The starting design was an antibody Fv set against UPF0235 protein COU98_01365, from the bacterial candidate phyla.

Target sequence: MRIFVTAKPDAKQEKIERIDENHFIVWVKEPPIKGKANQAIIKALADFFNLPKSAIQIISGFTSKQKTVEIKCFKMENK

Starting design: VH: QVQLQQSGAEVKKPGESLKISCEASGYDFADYSIGWVRQMPGKGLEWMGIIYLAIDKIRYSPPFQGQVTITADRSITTAYLEWSSLKASDTAMYYCARNKTVKNNKAEAPWGQGTLVTVSS VL: DIQMTQSPDSLAVSLGERATINCESSQTVALSFVGMNFLAWYQQKPGQPPKLLISWGNKLASGVPDRFSGSGSGTSFTLTISSLQAEDVAVYYCQQDLSSPYTFGQGTRLEIK

All structures and outcomes here were computed, and none was tested by experiment. Numbering runs sequentially along each chain, not by an antibody scheme. Binder residues are marked heavy or light, and all others are the target's.

The Fv lay across the target strand running from Lys15 to Asp20. Heavy Ser33 and heavy Asn99 hydrogen-bonded to Glu17, heavy Arg59 formed a salt bridge with Asp20, and the backbone of light CDR3 bonded to Arg18. On one flank, heavy Asp31 and heavy Ala54 rested on Trp27. On the other, light Phe33, Val34, Met36 and Trp56 covered a hydrophobic patch around the target's helical Phe48 and Phe49.

The first round made the change light Phe38Leu, and the variant was predicted to bind the target much like the starting design. Leucine lay against target Arg18 as the ring had, and light Trp56 also reached that arginine. An aromatic side chain seemed unnecessary here.

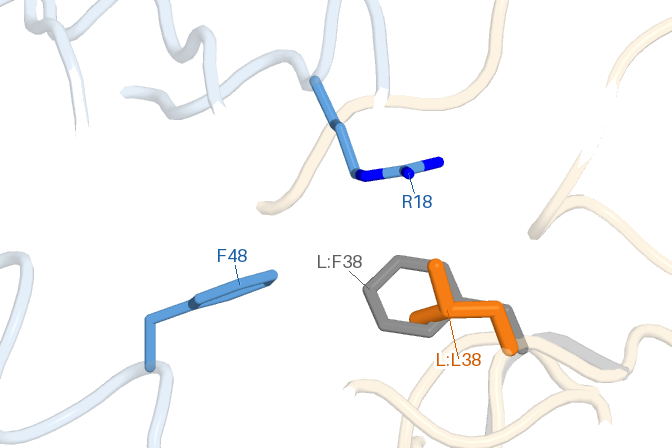
Light Phe38Leu near target Arg18 and Phe48, with the old side chain gray, the new one orange and target residues blue. In every panel, a dashed line is a polar contact in that particular model; the text follows the consensus of the predictions, so the two can differ.

Heavy Tyr32Glu was expected to leave the complex about as stable as before. This CDR1 tyrosine had hydrogen-bonded to target Gln13 and leaned on Lys15, whereas glutamate made a salt bridge with Lys15. The charge pair may simply have repaid what was lost.

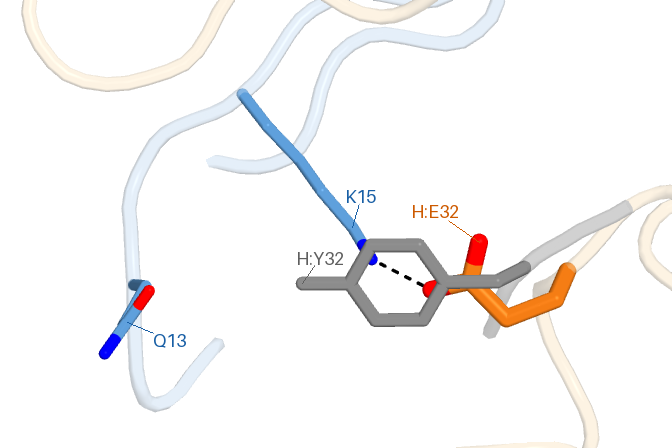
Heavy Tyr32Glu with target Gln13 and Lys15.

In the presence of heavy Lys100Leu, predicted binding appeared unaffected. The lysine, in CDR3, had only grazed target Glu17, and leucine found no lasting partner. A nearby opposite charge had apparently been worth little.

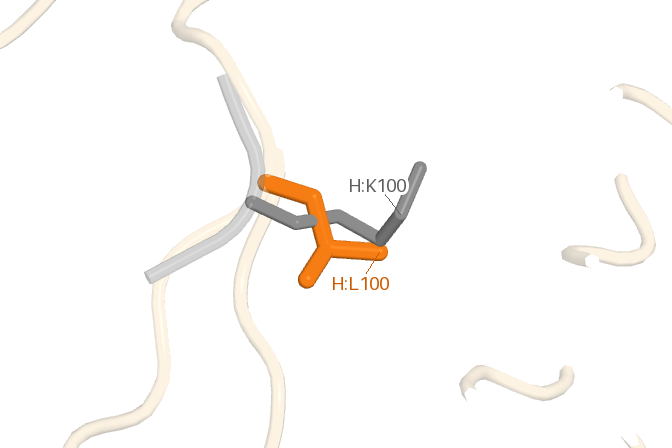
Heavy Lys100Leu, with no target residue near enough to draw.

With light Asp97Glu, the Fv was predicted to bind about as well as the running best. Both residues bonded to target Arg18 through their backbone, a contact that need not depend on side-chain length.

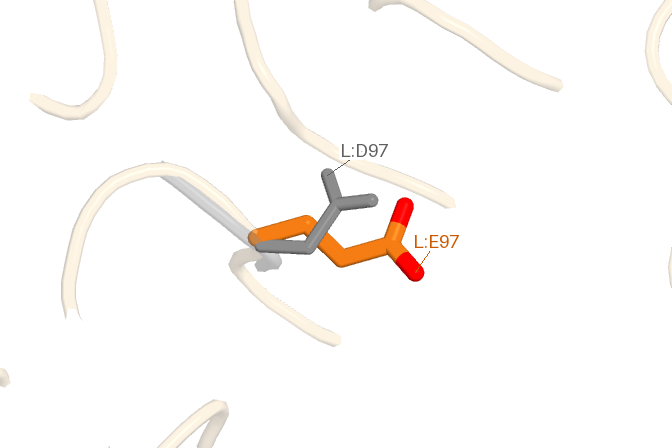
Light Asp97Glu, with no target residue within drawing range.

Light Val34Tyr was expected to make little difference to the complex. Tyrosine kept valine's contact with target Phe49 and extended to Leu51, Cys73 and Lys75. However, neighbouring light Phe33 let go of Ile71 and Cys73, so packing may have been redistributed more than increased.

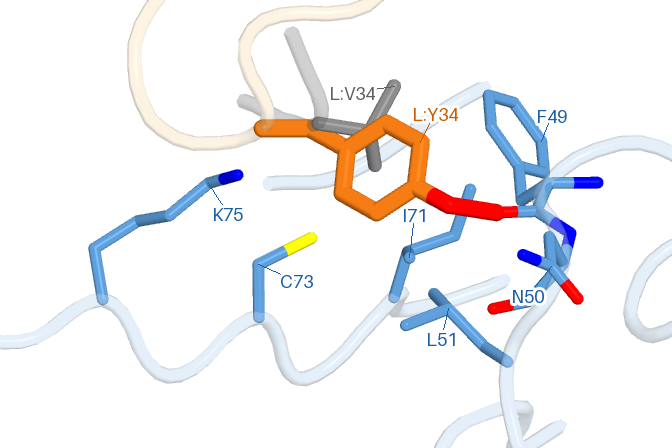
Light Val34Tyr among target Phe49, Leu51, Cys73 and Lys75.

With heavy Ser33Asn, predicted binding was diminished. Serine had hydrogen-bonded to target Glu17, but asparagine held no steady contact, and heavy Val102 slipped off Phe48. Asparagine can donate hydrogen bonds too, so the difficulty was probably its size or geometry.

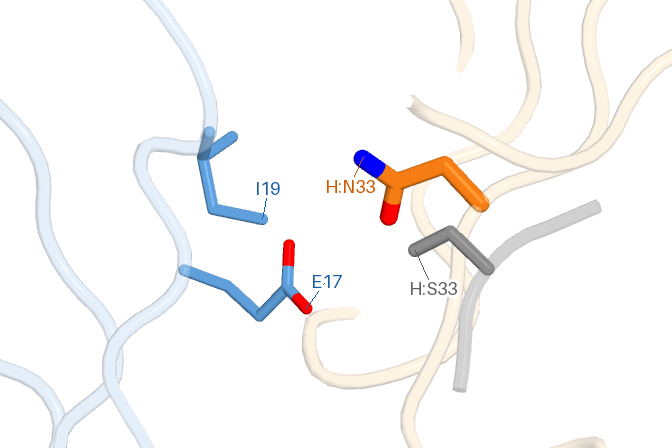
Heavy Ser33Asn beside target Glu17 and Ile19.

Light Leu31Phe was predicted to bind on a par with the running best. Leucine had scarcely met the target, while the ring settled against Met1, Ile3, Phe24 and Phe49. Across the interface, though, heavy Ala54 lost Lys8 and Trp27, and heavy Ile55 lost Ile25. A gain on one flank may have been paid for on the other.

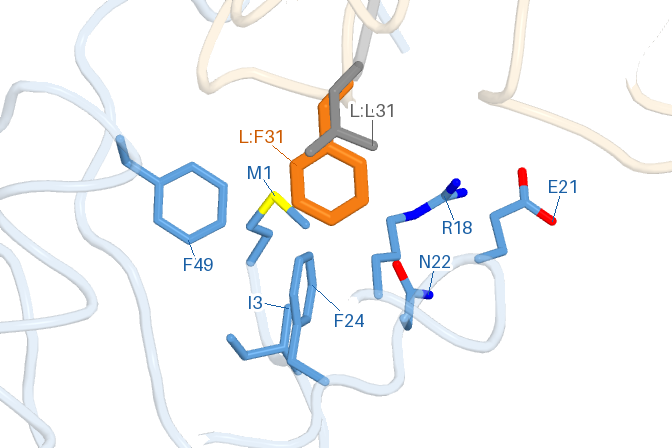
Light Leu31Phe with target Met1, Ile3, Phe24 and Phe49.

Heavy Lys57Tyr was expected to leave the complex essentially unchanged. This CDR2 lysine had just brushed target Asp20, and tyrosine formed nothing persistent, suggesting a peripheral position.

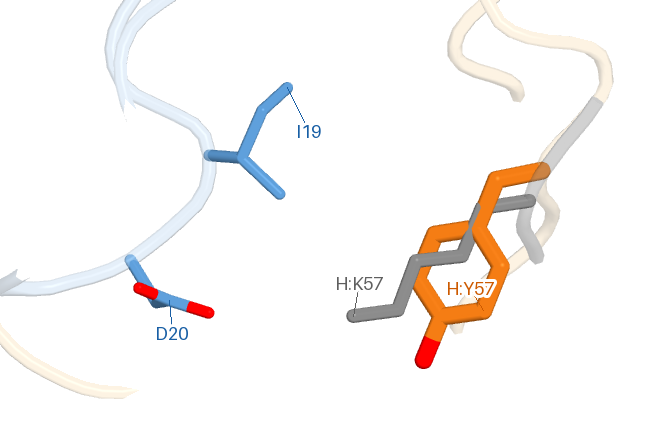
Heavy Lys57Tyr near target Ile19 and Asp20.

In the presence of heavy Lys103Trp, computed binding stayed about level. Lysine had both hydrogen-bonded to and lain against Gln13, in a target loop. Tryptophan gave up the bond but covered Gln13 and Glu14, apparently an even exchange.

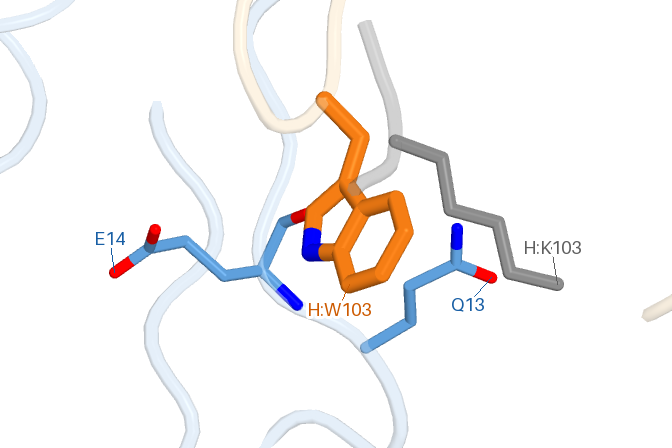
Heavy Lys103Trp against target Gln13 and Glu14.

With heavy Val102Tyr, the Fv was predicted to bind more tightly, and this became the running best. Tyrosine kept valine's packing on target Phe48 and added a backbone-to-backbone hydrogen bond with Ile16. Since that bond does not use the side chain, the larger ring may have helped by seating CDR3 against the target strand.

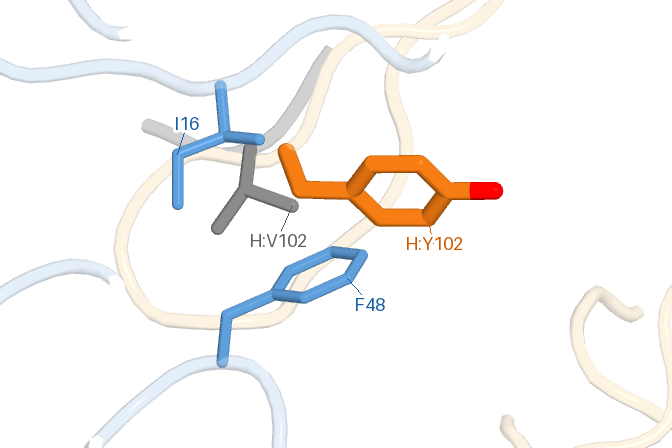
Heavy Val102Tyr with target Ile16 and Phe48.

Heavy Tyr52Phe/light Leu98Gln was expected to leave the complex about as strong as the running best. Phenylalanine still rested on target Ile19 but lacked the hydroxyl that had bonded to its backbone. Glutamine kept the backbone bond to Arg18 and added a side-chain one. This pair could not show whether the effects cancelled or were both negligible.

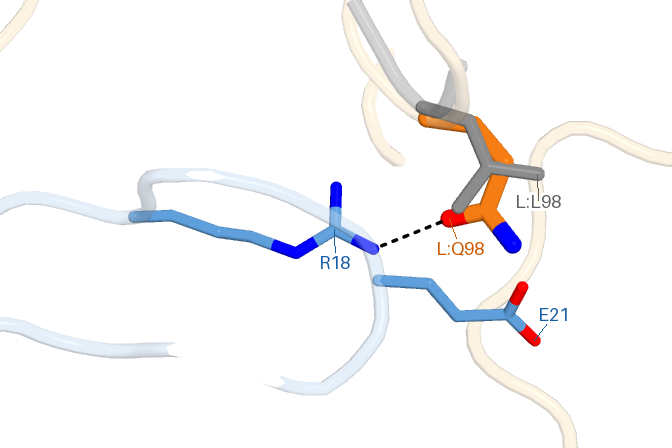
Light Leu98Gln near target Arg18 and Glu21.

With heavy Tyr52Phe alone, predicted binding again appeared unaffected. The bond to the backbone of target Ile19 vanished, the ring's packing remained, and light Ser32 picked up a hydrogen bond to Glu21. The hydroxyl thus looked dispensable, which implied that light Gln98 had added little either.

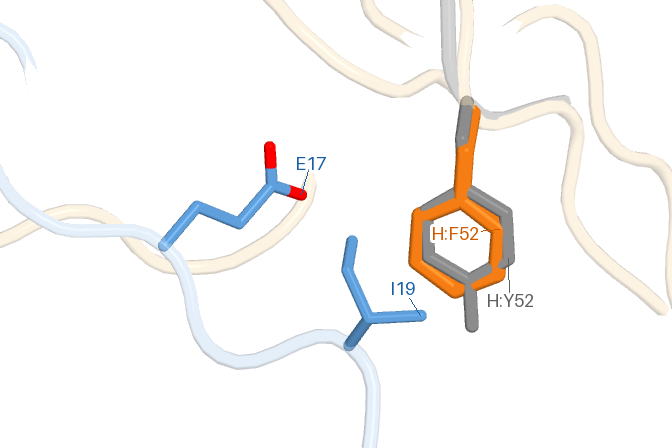
Heavy Tyr52Phe beside target Glu17 and Ile19.

Heavy Ser33Tyr was predicted to bind far more loosely than the running best. Like asparagine, tyrosine lost the bond to target Glu17 and made no stable contact of its own. Heavy Tyr32 and heavy Lys103 also lost their bonds to Gln13, and heavy Tyr102 left Phe48, despite some new packing elsewhere. A bulky ring here probably displaced the surrounding loops.

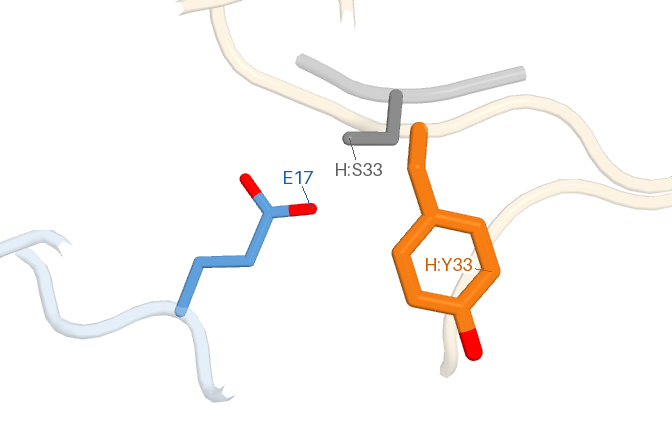
Heavy Ser33Tyr with target Glu17.

Light Tyr102Trp was expected to strengthen the complex, and it was carried forward alongside heavy Val102Tyr. This light CDR3 tyrosine had hydrogen-bonded to the backbone of target Ile19. Tryptophan hardly reached Ile19, but heavy Arg59 now bonded to that backbone. The benefit may have been indirect, since tryptophan's own contacts did not explain it.

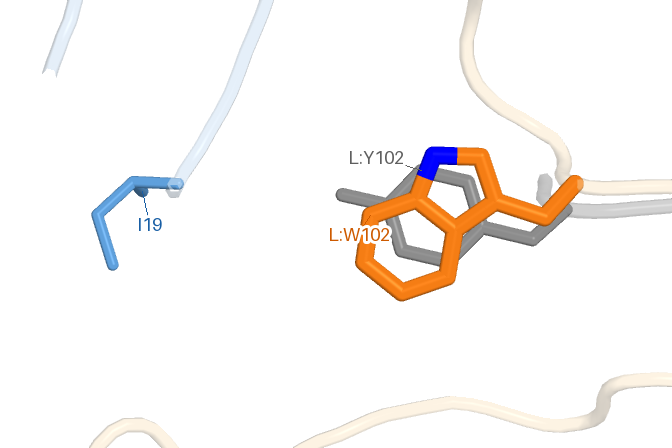
Light Tyr102Trp near target Ile19.

In the presence of light Phe38Val/Leu98Tyr, predicted binding was much the same. Valine still touched target Arg18, and tyrosine preserved the backbone bond to it. New contacts from heavy Lys103 to Gln13 and Lys15, and from light Lys59 to the backbone of Phe48, brought no evident advantage.

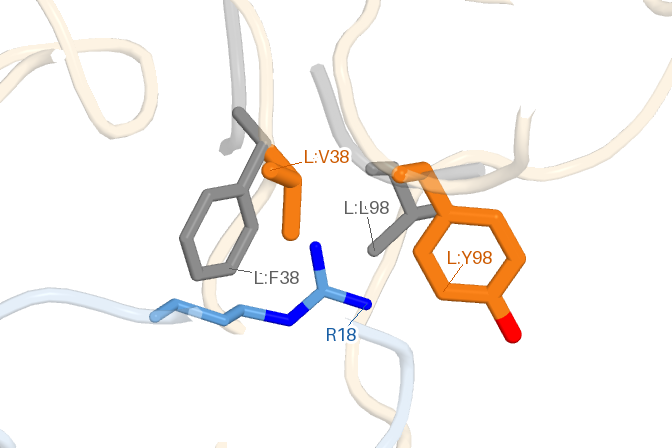
Light Phe38Val/Leu98Tyr around target Arg18.

With light Leu98Phe, the Fv was predicted to bind just like the running best. The backbone bond to target Arg18 persisted, as it had with glutamine and tyrosine, so the side chain seemed to matter little.

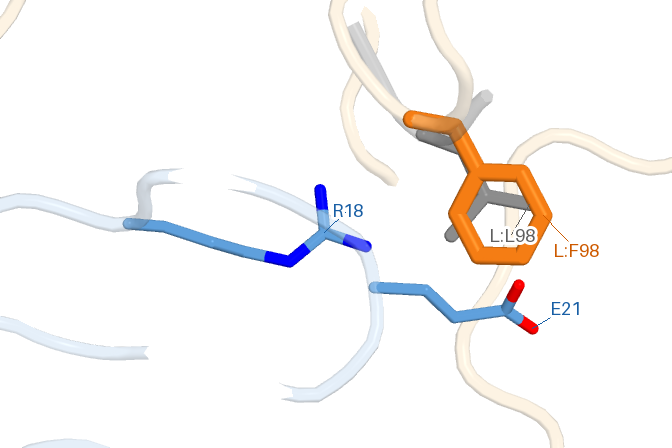
Light Leu98Phe near target Arg18 and Glu21.

Heavy Lys103Ile/light Phe38Ala was expected to strengthen the complex, and the pair joined the running best. Isoleucine packed on target Gln13 in place of lysine's hydrogen bond, while alanine largely withdrew from Arg18. Heavy Tyr102 gained packing on Ile16, light Leu31 on Arg18 and light Phe33 on Phe24, although heavy Thr101 left Glu17 and light Leu98 lost its bond to Arg18. The loops may have settled more snugly, but neither change was tried alone, so the credit could not be divided.

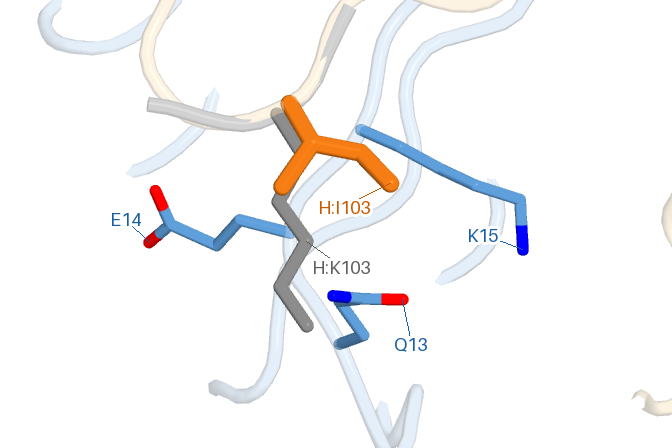
Heavy Lys103Ile with target Gln13, Glu14 and Lys15.

With heavy Tyr32Arg/light Phe33Val, predicted binding was diminished. Arginine still lay against target Lys15 but brought like charges together. Light Phe33 had spanned Met1, Ile3, Phe24, Phe49 and Ile71, whereas valine reached only Met1, and light Leu31 also left Arg18. Repulsion, lost hydrophobic packing or both could have been responsible.

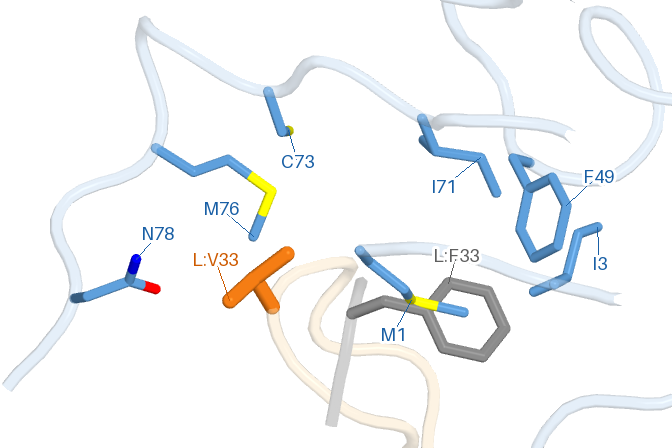
Light Phe33Val with target Met1, Ile3, Phe49 and Ile71.

The best design overall carried heavy Val102Tyr/Lys103Ile and light Phe38Ala/Tyr102Trp. It was predicted to bind far better than the starting design, with a confidently modelled interface.

Final design: VH: QVQLQQSGAEVKKPGESLKISCEASGYDFADYSIGWVRQMPGKGLEWMGIIYLAIDKIRYSPPFQGQVTITADRSITTAYLEWSSLKASDTAMYYCARNKTYINNKAEAPWGQGTLVTVSS VL: DIQMTQSPDSLAVSLGERATINCESSQTVALSFVGMNALAWYQQKPGQPPKLLISWGNKLASGVPDRFSGSGSGTSFTLTISSLQAEDVAVYYCQQDLSSPWTFGQGTRLEIK

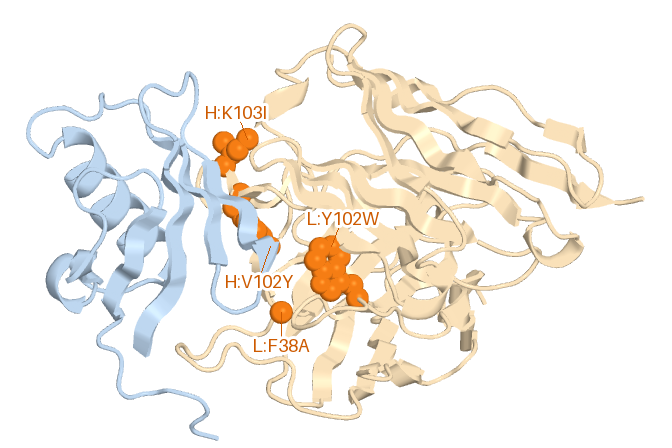
The final complex, with the target pale blue, the binder pale orange and side chains that differ from the start as orange spheres.

Against this target, the predictions favored polar recognition of the central strand with hydrophobic packing beside it. Heavy 33 called for a small hydrogen-bonding side chain, serine, joining heavy Asn99 at target Glu17. Heavy Arg59 held Asp20 and the backbone of Ile19, and light Asp97 held Arg18. Tyrosine was preferred to valine at heavy 102, against Ile16 and Phe48, and tryptophan to tyrosine at light 102. Isoleucine at heavy 103 and alanine at light 38 were favored as a pair. Light Phe33 supplied a large hydrophobic ring to the patch around Phe49, while either aromatic tried at heavy 52 served on Ile19.

The predictions argued most clearly against enlarging heavy 33. More tentatively, because the two were tried together, they disfavored a positive charge facing target Lys15 and a small side chain at light 33. Extra bulk at light 31, 34 or 98 brought no predicted gain, even where it added contacts.